Student: How does a small binder grip a site that mixes oily, aromatic side chains with a patch of glutamates?

Tutor: It has to cover the first without leaving the charges of the second unpaired. That is the problem posed by this putative gamma-glutamylcyclotransferase from Chlorellaceae. Every structure and binding effect we discuss is computed, not observed.

Student: The target's sequence is: MVVLPSRSGIDLGSERLRHRFTIGWALMTDIFVYGTLQYPEVLRALIGRVPDLTPATLTGYRRYCVSQQVFPAIIPGEADDSVKGYTLYGLNAHEVKVMDEFESEEYVKTAGAVLNAETGRPESVLYYVWHPSLESQLERRSWSPEAFREQHLQAYTKMCIEFAAELRSRAQW

The starting minibinder, our first baseline, is: MERRRGRRYSKRSIFALAIFLVENIEALRKMLATGDYDEEEVEEIIEKIRKKIEKLEEMLEEYLERR

Is binding predicted to be impaired by arginine in place of the binder's Ala16, with glutamate in place of Lys52?

Tutor: Yes, impaired. Ala16, on the binder's first helix, rests against the target's Phe71, while Lys52, on the second, grazes its Gln68. The mutant has no reliable placement. Arginine may be too bulky, but either mutation could be responsible.

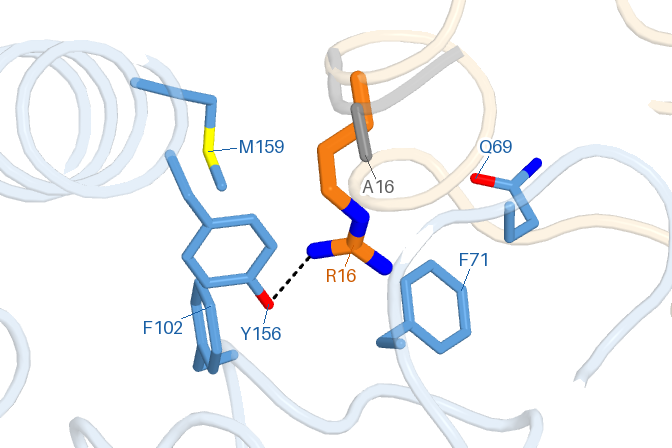
Arginine in place of Ala16 near Phe71 and Met159, with the old side chain gray, the new orange and target residues blue. Only one of the repeated predictions is pictured each time, with dashes for its possible hydrogen bonds; the text counts only contacts that most of the models share.

Student: Quick check on phenylalanine in place of Tyr9, with arginine in place of Lys55: predicted gain, loss or wash?

Tutor: A wash. Loop position 9 trades faint contacts with the target's Glu106 and Gln137 for equally faint ones with Ser104 and Glu105. Either side chain at 55 only brushes the target.

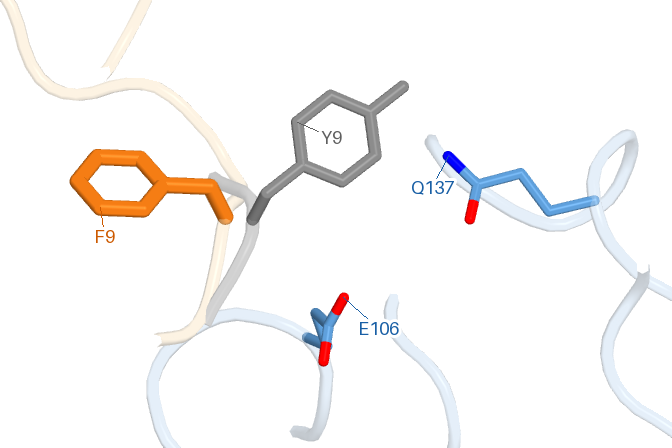
Phenylalanine in place of Tyr9, with the target's Glu106 and Gln137.

Student: Is isoleucine in place of Leu17 expected to enhance or reduce affinity?

Tutor: To enhance it. Leucine lies against the target's Gln68, and isoleucine adds Gln69. Branching nearer the backbone may suit that loop better. This becomes the baseline.

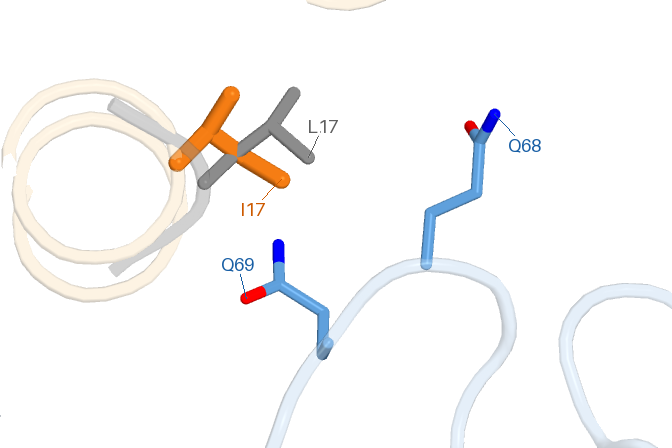
Isoleucine in place of Leu17, with the target's Gln68 and Gln69.

Student: True or false: isoleucine in place of Arg8, with phenylalanine in place of Tyr9, would outperform the baseline.

Tutor: False, it is predicted to underperform. Arg8 only skims the target's Glu106, whereas isoleucine meets Glu105, Glu106, His131 and Leu134. Position 9 keeps its faint contacts. Losing a positive charge beside glutamates might outweigh the added packing, though that mutation isn't isolated.

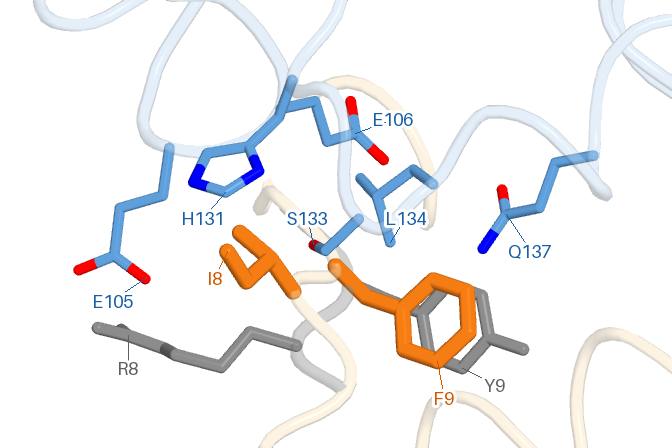
Isoleucine in place of Arg8 and phenylalanine in place of Tyr9, near the target's Glu105, Glu106 and Leu134.

Student: With lysine in place of Ala16, is modelled binding tighter or looser than the baseline's?

Tutor: Much looser. Alanine sits lightly against the target's Gln69, Phe71 and Met159, and with lysine no convincing complex emerges. As with arginine, I infer that this largely nonpolar spot cannot accommodate a long, charged chain.

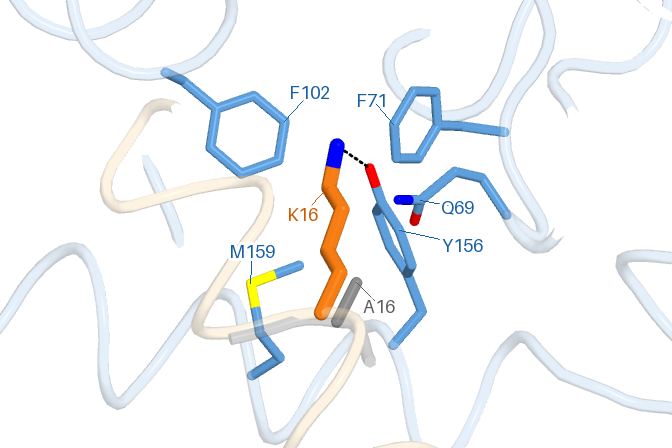
Lysine in place of Ala16, with the target's Gln69, Phe71 and Met159.

Student: Is leucine in place of both Ile17 and Phe20 harmful or helpful?

Tutor: Neither, by prediction. Position 17's contacts with the target's Gln68 and Gln69 fade. Leu20 gives up the target's His152, Ala155 and Tyr156, keeps Val70 and picks up those two glutamines, perhaps compensating. We keep Ile17 and Phe20.

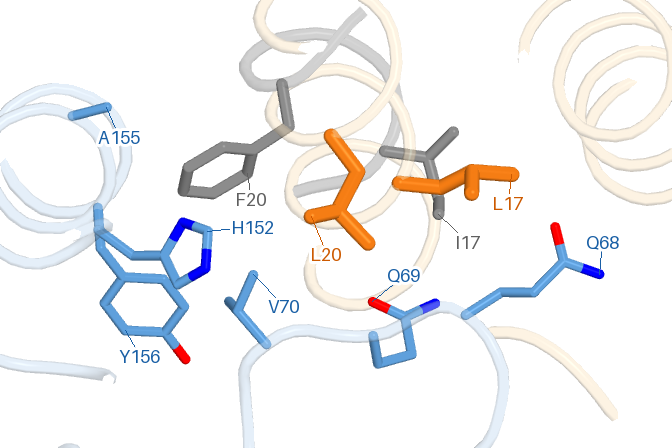
Leucine in place of Phe20 and Ile17, near the target's Gln68, Gln69, Val70 and His152.

Student: Does alanine in place of Ile17 impair predicted binding?

Tutor: It does. Packing against the target's Gln68 and Gln69 disappears, leaving a backbone hydrogen bond to Gln69. A methyl group is probably too short to cover that loop.

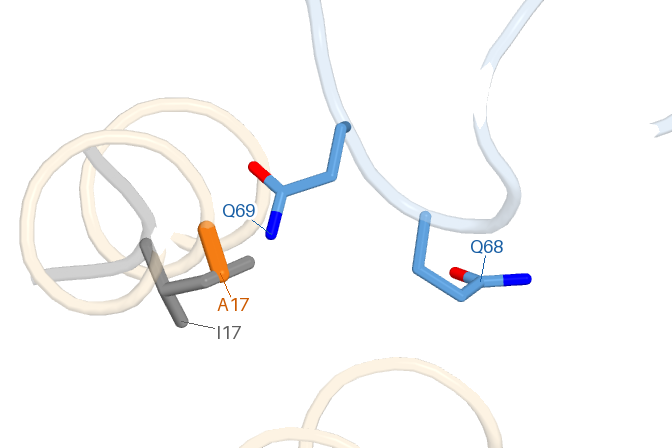
Alanine in place of Ile17, with the target's Gln68 and Gln69.

Student: Glutamate in place of Ser13, with isoleucine in place of Phe20: gain, loss or wash?

Tutor: A large predicted loss, with no trustworthy bound arrangement. Ser13 hydrogen-bonds to the target's Glu106 and Gln69, so glutamate would plausibly put acid against acid. But Phe20's broad aromatic contact goes too, and we can't divide the blame.

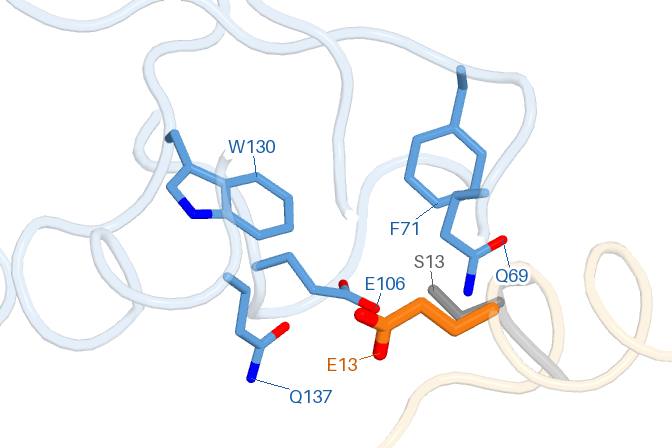
Glutamate in place of Ser13, near the target's Gln69, Phe71 and Glu106.

Student: Should asparagine in place of Lys11 raise or lower affinity?

Tutor: It is expected to do neither. Lysine packs against the target's Phe163 and forms a salt bridge with Glu166, but sits near the positive Arg170. Asparagine just grazes Phe163 and Arg170. Lost attraction and relieved repulsion may cancel. Lys11 stays.

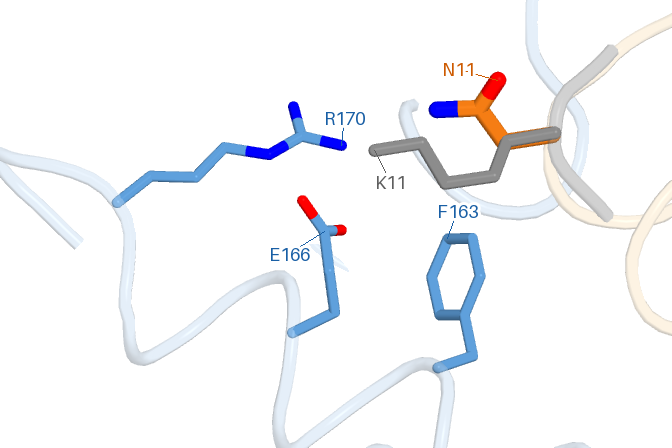
Asparagine in place of Lys11, with the target's Phe163, Glu166 and Arg170.

Student: True or false: tyrosine in place of Phe15 would bind better than the baseline.

Tutor: False, the predictions tie. Both rings rest on the target's Met159 and Phe163, and the hydroxyl finds no new partner. The baseline stands.

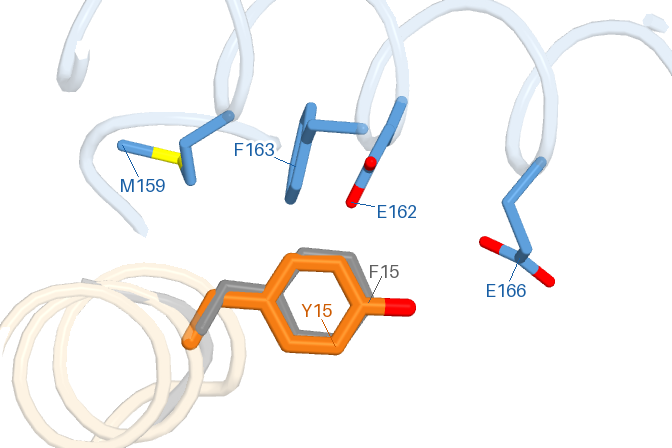
Tyrosine in place of Phe15, with the target's Met159 and Phe163.

Student: Does phenylalanine in place of Gly6, with lysine in place of Arg8, give a tighter or looser binder?

Tutor: Tighter, as modelled. Glycine makes no lasting contact, whereas the ring settles against the target's Glu105, His131 and Leu134. Lys8 keeps the positive charge and lightly touches the target's Glu106, Leu134 and Gln137. The ring is a tempting explanation, but the mutations come together, and both enter the baseline.

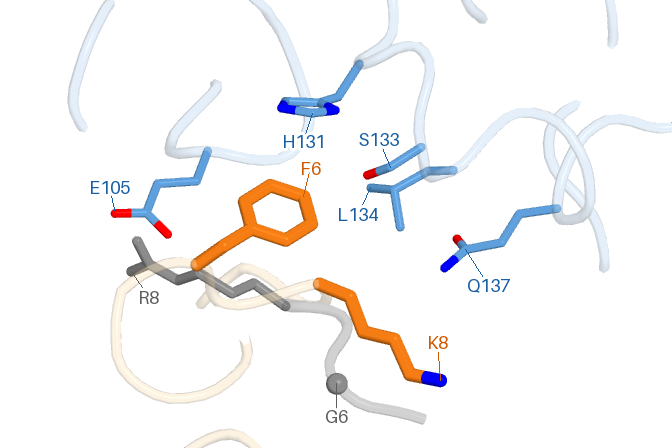
Phenylalanine in place of Gly6 and lysine in place of Arg8, near the target's Glu105, His131 and Leu134, with the old binder overlaid on the new pose.

Student: Is leucine in place of Phe20, on its own, harmful or helpful?

Tutor: Harmful, the prediction suggests. Leucine keeps the target's Val70 and gains Gln69, but loses His152 and Ala155. The binder's Arg12 also loses its hydrogen bond to the target's Tyr156. The ring seems better at spanning from loop to helix, though the earlier tie suggests its advantage depends on the surrounding residues.

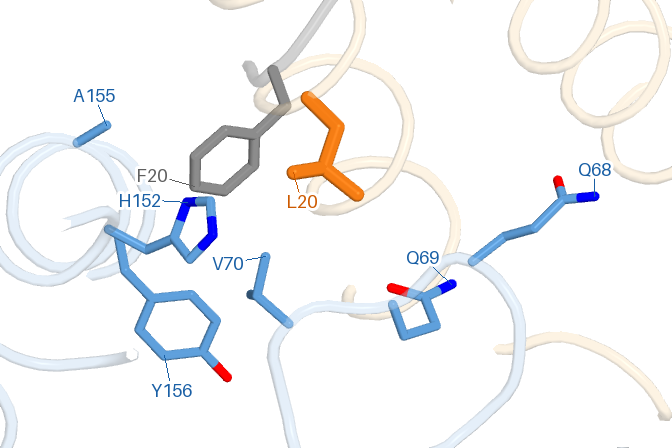
Leucine in place of Phe20, near the target's Gln69, Val70, His152 and Ala155.

Student: Is binding impaired by leucine in place of Phe15, with threonine in place of Val22?

Tutor: Not at all; it is predicted to be enhanced. Leucine still covers the target's Met159 and Phe163, and position 22 makes no persistent contact either way. The binder's Phe20 gains the target's Tyr156, and Lys11 packs against its Glu166. A smaller residue at 15 may let the helix settle, but threonine could contribute. Both are carried forward.

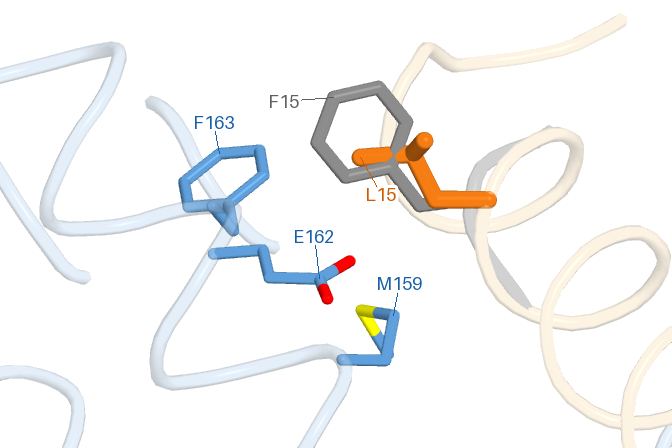
Leucine in place of Phe15, with the target's Met159 and Phe163.

Student: Asparagine in place of both Lys52 and Arg66: gain, loss or wash?

Tutor: A large predicted loss. Neither original residue holds the target steadily, and Asn52 merely brushes its Gln68, so direct contacts don't explain it. Elsewhere, some contacts appear, but the binder's Lys8 loses its backbone bond to the target's Gln137, and Leu15 leaves its Phe163.

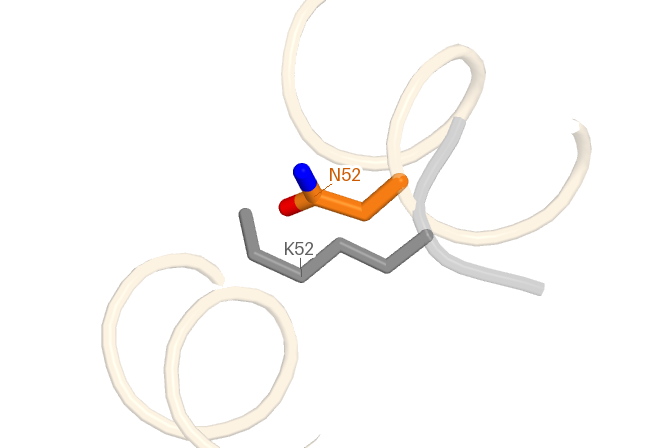
Asparagine in place of Lys52, with no target residue near enough to draw.

Student: Is leucine in place of Phe20, with glutamine in place of Glu23, expected to enhance or reduce affinity?

Tutor: To reduce it. Leucine again retreats from the target's helix toward Gln69 and Val70. Glutamine hydrogen-bonds to the target's His152, but gives up glutamate's packing on Ala155 and salt bridge with Lys158. Since leucine alone already costs something, glutamine's share is unclear.

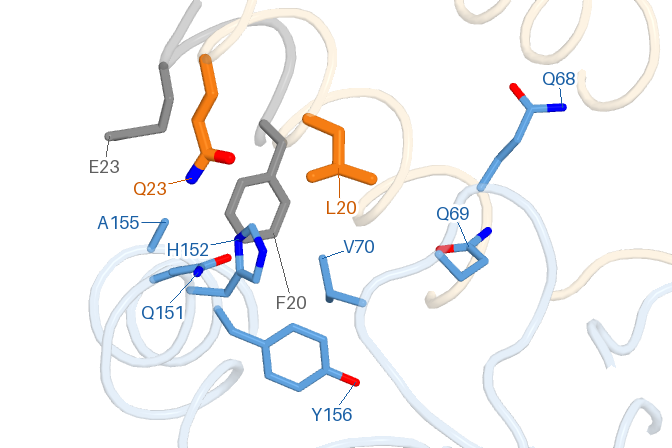
Leucine in place of Phe20 and glutamine in place of Glu23, near the target's Val70, His152 and Ala155.

Student: True or false: glutamine in place of Lys51, with asparagine in place of Lys52, would outperform the baseline.

Tutor: False, it is predicted to fall far short. Position 51 grazes the target's Gln68 either way, and 52 has no stable contact, which explains little. The binder's Lys8, Lys11 and Phe20 each lose a contact. Positive charge or helix stability might matter, as asparagine is a poor helix former. Every mutant replacing Lys52 fares worse, but none changes it alone.

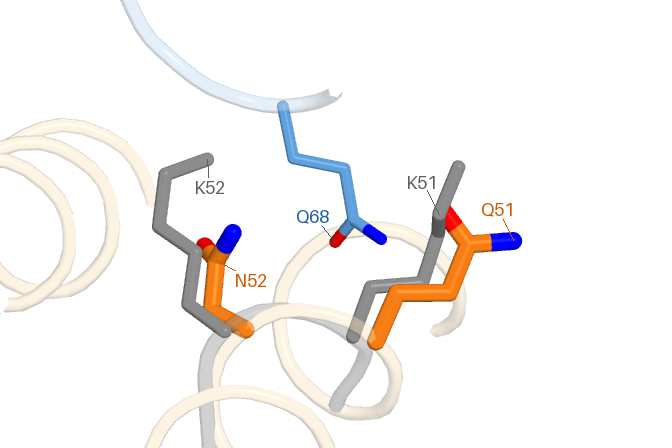
Glutamine in place of Lys51 and asparagine in place of Lys52, with the target's Gln68.

Student: Which design comes out best overall?

Tutor: The one carrying Phe6, Lys8, Leu15, Ile17 and Thr22. It has a confidently modelled interface and is predicted to bind far better than the start. Its sequence is: MERRRFRKYSKRSILAIAIFLTENIEALRKMLATGDYDEEEVEEIIEKIRKKIEKLEEMLEEYLERR

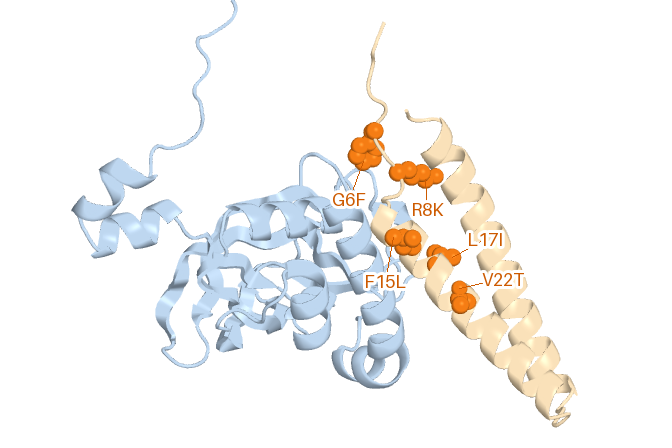
The final complex, with the target pale blue, the binder pale orange and side chains that differ from the start as orange spheres.

Student: So what does this target want from a binder?

Tutor: The predictions favor a first helix with a nonpolar face. Binder positions 15 and 19 cover the target's Met159, and 15 needn't be aromatic. Position 17 suits isoleucine against the target's Gln69, and 20 suits phenylalanine spanning its Val70, His152, Ala155 and Tyr156.

Around that face, they favor complementary polar groups. The binder's Arg4 and Arg12 pair with the target's acidic patch, Ser10 and Ser13 hydrogen-bond to its Glu106, and Glu23 meets its Lys158, though none of these is tested alone. In the binder's leading loop, they favor an aromatic ring at 6 together with a positive charge at 8.

Avoid long, charged side chains at 16, alanine at 17 and, less firmly, leucine at 20. Be wary of an acid at 13, and of removing positive residues from the second helix and tail, even where they hardly meet the target.